Side-chain substitutions in a minibinder against serine acetyltransferase

The target was serine acetyltransferase from Alphaproteobacteria.

Target sequence: MSLRQAVRADLARITDSRKPYAPLVKWLFTPAFKTMVLARLAAQLARRGKLGKGLARLVWRWNVASSACYISFDADIGEGLLLPHPTGIVIGDDVRIGKGVTIYQNVTLGRANAEQSSYPVIGDGVTLYAGAVIVGPVTVGDGAVVAANAVVNRDVPPGSVVGGVPAKVLARR

Starting binder sequence: PESEYEKYENSPAYQAMEAYMDARMNGASDEEIERLFRELVREMRRAGRSSRGLRALAELYVAANQ

Backbone model:
């Protein structure tokens, strides 16, 4: 997936505008777009040798300074990610995120502990509400919804709604 | 689905930026482009935002899209 393709899909989550200047204006005025552009640029640079990794770290630092989001350039993030309120989000190394996912503020996707380095897999069309914590080697199935402040430490069935600490299935859709 | 960002697109600075970019990309007169840029600078200042380098960024963006 090219940088251009991913960025266009991200933009489409934010606006229906077809104006050729929409990416520039959204970059300047829409934090969700800027945060994702910087995250995707860092990921592209990280694949370009030692110099690329060095540049990726600089872009990553810029993103942290501007958004307070810690989005690893070693995460695999599908197109069309929407961050309605891009702050306090942590996406760790090796996290896998599908297409069309929505992630609210203060969501953490990370490992359970330093000794077991396996990260979450987030399916297509998942919504992660504010403050959700998803740790360890779990799969959140396509179309699932993780309620605000839930702590997920087990697989989430596709299309289900989960909540609580630890999260339980509240509904199946 | 509704865009969650449409509510914030009513700011005078946002609208001034769109008007300026419209004028530049549609070949408006230099006089009109300059008027719109002055309005953009004013609205950015009112919003507490820097306009430093904004003309140059717009020029590069237009060139890259032609």
């Amino acid at each position: 997936m090219s940088l251009r393709q991913a960025v266009r899909a991200d933009l489409a989550r934010i606006t229906d505008s077809r104006k050729p200047y929409a990416p520039l204006v959204k970059w300047l005025f829409t934090p969700a777009f800027k945060t994702m552009v910087l995250a995707r640029l860092a990921a592209q640079l990280a694949r370009r040798g030692k110099l690329g990794k060095g540049l990726a770290r600089l872009v990553w630092r810029w993103n942290v300074a501007s958004s307070a989001c810690y989005i690893s350039f070693d995460a695999d993030i599908g197109e069309g990610l929407l961050l309605p309120h891009p702050t306090g989000i942590v996406i760790g190394d090796d996290v896998r995120i599908g297409k069309g996912v929505t992630i609210y503020q203060n969501v953490t996707l990370g490992r359970a502990n330093a000794e077991q380095s396996s990260y979450p897999v987030i399916g297509d069309g998942v919504t992660l509400y504010a403050g959700a914590v998803i740790v360890g080697p779990v799969t959140v199935g396509d179309g699932a919804v993780v309620a605000a402040n839930a702590v997920v430490n087990r697989d989430v069935p596709p299309g289900s709604v989960v909540g609580g600490v630890p999260a339980k299935v509240l509904a199946r859709r | 689905p509704e865009s969650e960002y449409e509510k914030y697109e009513n700011s005078p600075a946002y609208q001034a930026m769109e008007a300026y970019m419209d004028a530049r990309m549609n070949g408006a007169s230099d006089e009109e482009i300059e008027r719109l840029f002055r309005e953009l600078v004013r609205e950015m200042r009112r919003a507490g935002r820097s306009s430093r380098g904004l003309r140059a960024l717009a020029e590069l963006y237009v060139a890259a899209n032609q």

All structures and binding effects described here were computed, and none was measured.

The first variant combined p.Glu2Pro, p.Asp22Glu and p.Asn65Val in the binder, and its predicted binding improved. Like the aspartate before it, binder Glu22 formed a salt bridge with target Lys19 and both hydrogen-bonded to and packed against target Tyr21. Binder position 2 had no steady contact in either form, and position 65 lost a faint one with target Pro20. These contacts did not explain the gain. All three substitutions were carried forward, making this variant the reference, the best design so far.

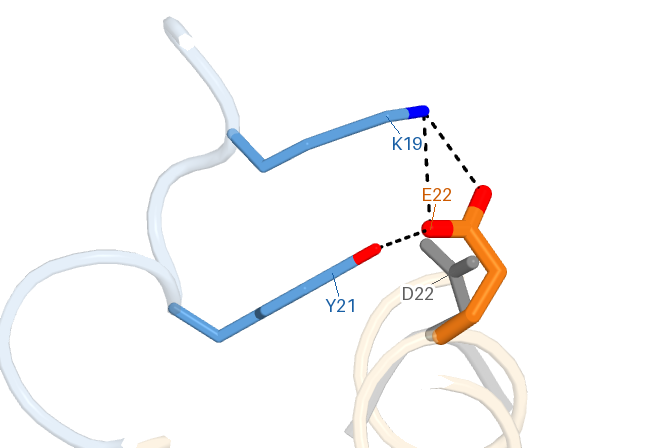
Binder p.Asp22Glu beside target Lys19 and Tyr21, with the old side chain gray, the new one orange and target residues blue. The close-ups each come from a single predicted structure, whose polar contacts are dashed; a bond that most other predictions lack is treated as absent in the text.

The p.Glu18Met, p.Glu22Asp and p.Arg49Lys form was predicted to grip the target far less tightly. Binder positions 18 and 22 kept their partners, but Lys49, while still against target Phe29, lacked the arginine's hydrogen bond to the backbone of target Leu28. That leucine also exchanged binder Met17 for Leu57 as a neighbor. The missing bond was a plausible cause, since lysine has less reach and fewer donors than arginine.

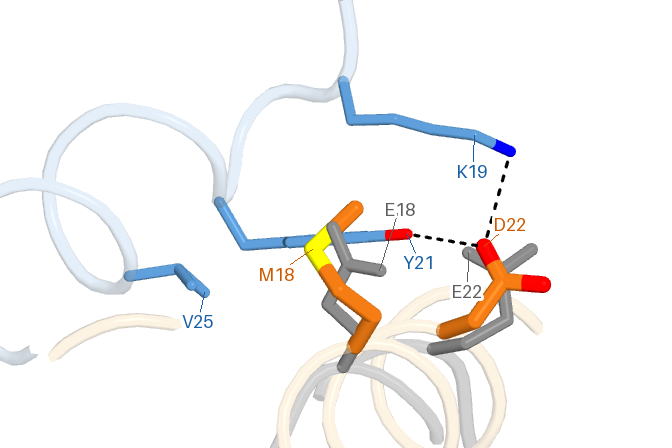
Binder p.Glu22Asp and p.Glu18Met with target Lys19, Tyr21 and Val25.

The binder with p.Met17Trp and p.Met21Ile fell far below the reference in predicted binding. It could not be placed reliably on the target. In the reference, binder Met17 lay against target Leu24, Val25, Leu28 and Phe29, and binder Met21 against target Tyr21 and Leu24, both from the binder's first helix. A bulky indole and a branched isoleucine may have fitted this hydrophobic surface less well than flexible methionines.

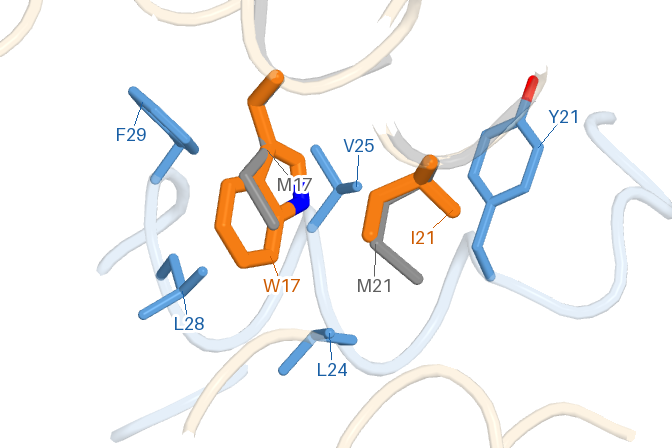
Binder p.Met17Trp and p.Met21Ile, overlaid on the reference pose, with target Tyr21, Leu24, Val25, Leu28 and Phe29.

With p.Tyr14Leu, p.Met25Trp and p.Tyr61Leu, predicted binding worsened greatly. No dependable pose emerged. Binder Tyr14 had covered target Val25 and Phe29 and hydrogen-bonded to Lys26, while binder Met25 had rested on target Pro20 and Tyr21. From the third helix, binder Tyr61 had bonded to the target's Pro20 backbone and packed against its Tyr21 and Leu24. Leucine can supply neither hydrogen bond, although the enlarged residue at position 25 might also have contributed.

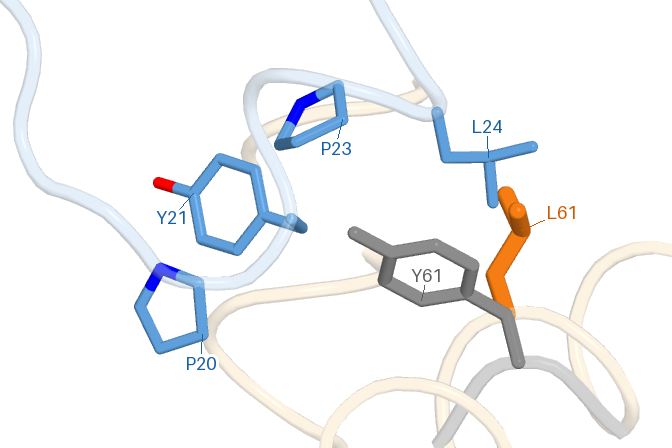
Binder p.Tyr61Leu, overlaid on the reference pose, with target Pro20, Tyr21, Pro23 and Leu24.

The p.Glu4Val and p.Arg49Phe form had a much weaker modelled grip. Binder Val4 retained target Pro84 and reached His85, but lost the glutamate's hydrogen bond to target Tyr104. Binder Phe49 still met target Phe29 without bonding to the Leu28 backbone. Greasy contact at these loop positions apparently could not replace polar bonds.

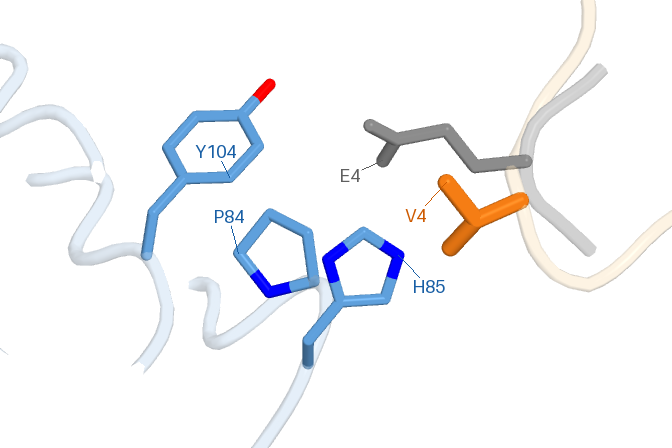
Binder p.Glu4Val with target Pro84, His85 and Tyr104.

A binder carrying p.Tyr8Asn, p.Glu18Phe and p.Met25Phe was predicted to underperform the reference. Binder position 8 lost its glancing contact with target Phe29, and Phe18 kept target Tyr21 but no longer reached Val25. Binder Phe25 preserved the methionine's contacts with target Pro20 and Tyr21. The added rings thus found no new partners, and the lost packing may have accounted for the decline.

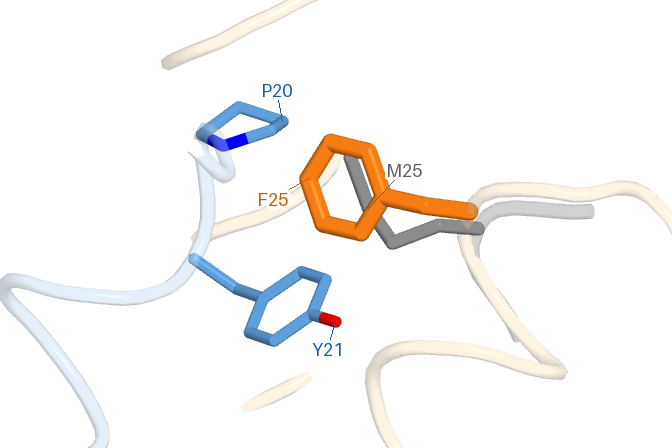
Binder p.Met25Phe with target Pro20 and Tyr21.

For p.Arg49Asn with p.Tyr61Val, the computed verdict was far worse binding. The binder's position on the target became uncertain. Both original side chains had reached the target backbone, at Leu28 and Pro20 respectively, and the shorter replacements probably could not span those gaps.

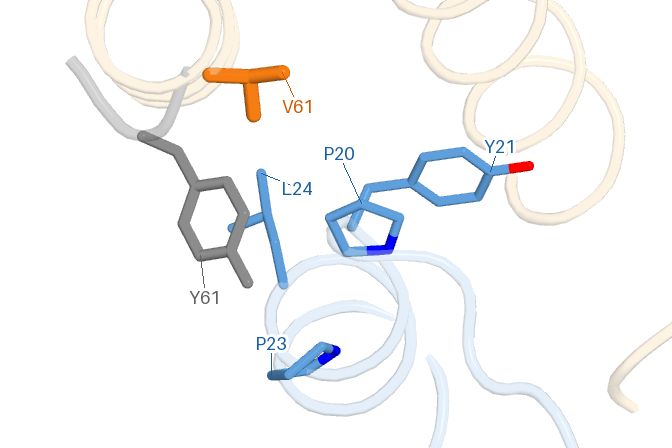
Binder p.Tyr61Val, overlaid on the reference pose, with target Pro20, Tyr21, Pro23 and Leu24.

The p.Met17Phe and p.Glu22Asp form was expected to hold the target less tightly. Both new residues retained their predecessors' partners. Elsewhere, binder Glu4 gained a hydrogen bond to target His85, and binder Tyr5 lost target Ala32. The contacts offered no clear explanation, though the result was consistent with a preference for the longer acid at binder position 22.

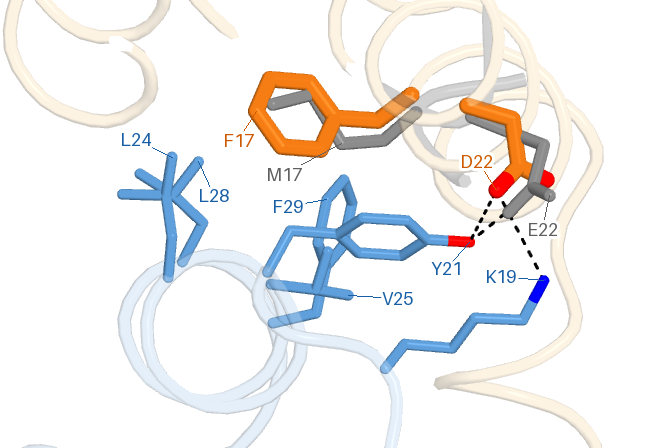
Binder p.Met17Phe and p.Glu22Asp with target Lys19, Tyr21, Leu24, Val25, Leu28 and Phe29.

The binder with p.Glu9Tyr and p.Glu18Tyr trailed the reference widely in predicted binding. Its pose was unresolved. Binder Glu9 had formed a salt bridge with target Lys26, and binder Glu18 had lain along target Tyr21 and Val25. Removing negative charge from a partner of this lysine-bearing surface, or adding bulk, could have been responsible.

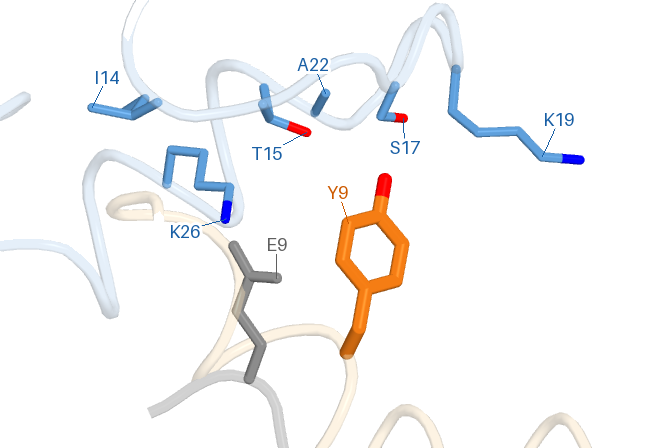
Binder p.Glu9Tyr, overlaid on the reference pose, with nearby target residues including Ile14, Lys19 and Lys26.

Predicted binding worsened with p.Tyr5Asp and p.Tyr61Phe. Binder Tyr5 had nestled among target Ile14, Thr30, Ala32 and Leu82, whereas the small, charged aspartate reached only Thr30. Binder Phe61 packed against target Pro20, Tyr21 and Leu24 but had no hydroxyl for the backbone bond. A new contact between binder Glu4 and target His85 evidently did not compensate.

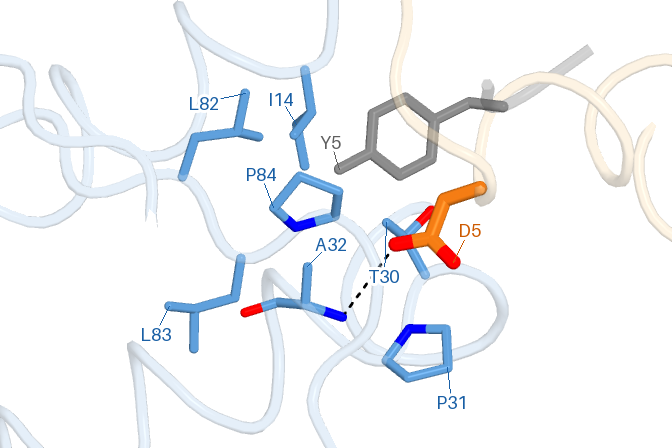
Binder p.Tyr5Asp with surrounding target residues including Ile14, Thr30, Ala32 and Leu82.

The p.Glu4Ile and p.Ala58Arg form was modelled as gripping far more weakly. No trustworthy arrangement of the complex was found. Isoleucine could not reproduce binder Glu4's hydrogen bond to target Tyr104. Binder Ala58 had only grazed target Leu24, and a long, charged arginine there may have crowded the hydrophobic interface.

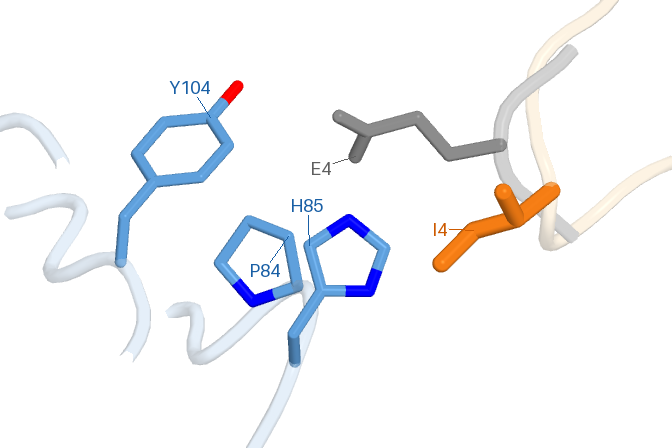
Binder p.Glu4Ile with target Pro84, His85 and Tyr104.

With p.Met21Ile and p.Met44Val, the binder was predicted to perform far below the reference. It too lacked a reliable pose. Binder Met21 had contacted target Tyr21 and Leu24, and binder Met44 had reached target Phe29 from the second helix. Both replacements are shorter and beta-branched, which could have cost packing or helix stability.

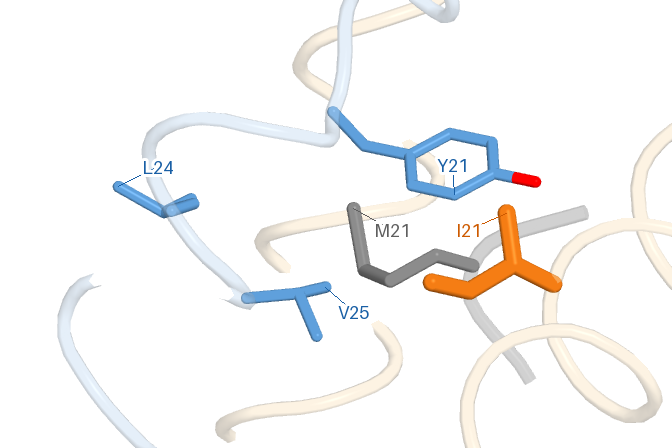
Binder p.Met21Ile with target Tyr21, Leu24 and Val25.

The computed verdict on p.Glu4Lys with p.Glu18Asp was weaker binding. Binder Lys4 lost the glutamate's contacts with target Pro84 and Tyr104. Binder Asp18 stayed against target Tyr21 and gained a hydrogen bond to it, but fell short of Val25. The new bond apparently did not offset the losses.

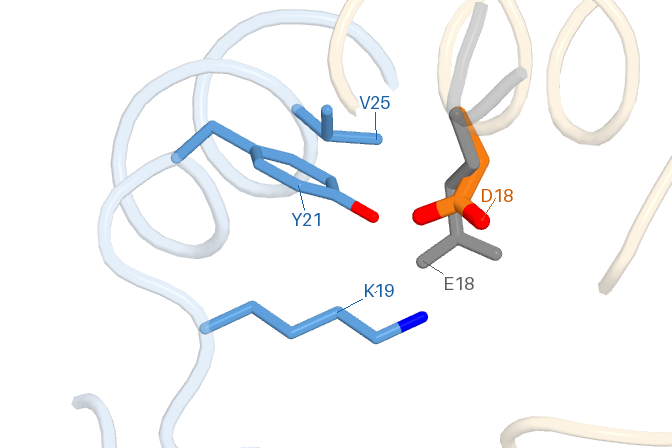
Binder p.Glu18Asp with target Lys19, Tyr21 and Val25.

The p.Tyr8Phe, p.Met17Glu and p.Tyr61Arg form had a greatly reduced predicted grip. Its placement could not be established. Binder Tyr8 had been peripheral, but Met17 and Tyr61 had covered the hydrophobic face around target Leu24. Burying charges there would be costly, making those two substitutions the likelier causes.

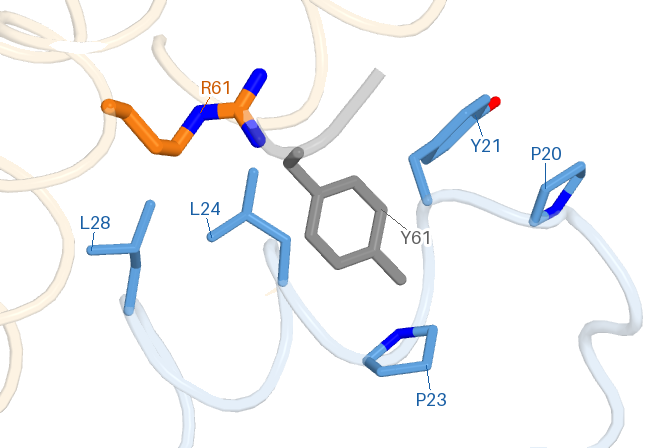
Binder p.Tyr61Arg, overlaid on the reference pose, with target Pro20, Tyr21, Pro23, Leu24 and Leu28.

The binder with p.Pro1Gly and p.Tyr14Glu was predicted to outbind the reference. Binder Glu14 kept the tyrosine's packing against target Val25 and Phe29 and replaced its hydrogen bond to Lys26 with a salt bridge. Binder position 1 lost faint contacts with target Arg13 and Leu82. The pose shifted, separating binder Tyr5 from target Thr30 and Ala32, and binder Glu9 from target Lys26. Glutamate's pairing of a nonpolar stem with a charged tip probably suited the site, although its effect was not isolated. Both substitutions were carried into the new reference.

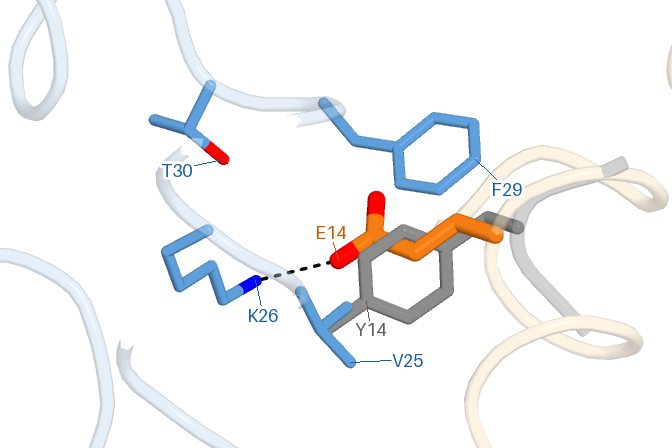
Binder p.Tyr14Glu with target Val25, Lys26, Phe29 and Thr30.

With p.Pro2Glu, p.Glu14Asp and p.Tyr61Phe, predicted binding worsened sharply. Binder Pro2 had come to rest on target Asp16, which the like-charged glutamate only brushed. Binder Asp14 kept target Lys26 and Phe29 but lost Val25, and binder Phe61 again lacked the bond to the target's Pro20 backbone. The pose moved, returning binder Tyr5 to target Thr30 and Ala32. Any of the substitutions could have contributed to the decline.

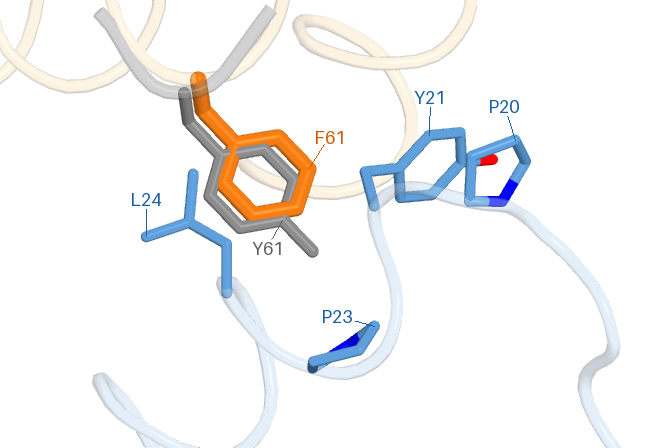
Binder p.Tyr61Phe with target Pro20, Tyr21, Pro23 and Leu24.

The best design overall carried p.Pro1Gly, p.Glu2Pro, p.Tyr14Glu, p.Asp22Glu and p.Asn65Val. Its interface was modelled with confidence, and its predicted binding was far better than that of the starting binder.

Final binder sequence: GPSEYEKYENSPAEQAMEAYMEARMNGASDEEIERLFRELVREMRRAGRSSRGLRALAELYVAAVQ

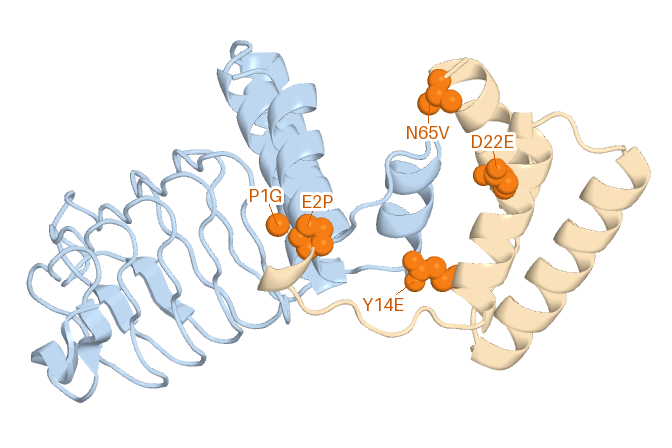
The final complex, with the target pale blue, the binder pale orange and side chains that differ from the start as orange spheres.

The predictions favored covering the target's Pro20, Tyr21, Leu24, Val25, Leu28 and Phe29 with flexible methionines at binder positions 17, 21, 25 and 44, supported by Ala13, Leu54 and Leu57. At the edges they favored glutamates: binder Glu14 for target Lys26, Glu22 for target Lys19 and Tyr21, Glu18 along target Tyr21 and Val25, and Glu4, which finally paired with target Arg13. Binder Arg49 and Tyr61 combined packing with hydrogen bonds to the target backbone, while binder Tyr5 covered target Arg13, Ile14 and Leu82.

Because substitutions were always combined, individual preferences remained inferences. On that basis, the predictions argued against removing the backbone-bonding groups, shortening the interface glutamates, replacing the methionines with aromatic or beta-branched residues, and placing charge against the target's hydrophobic face.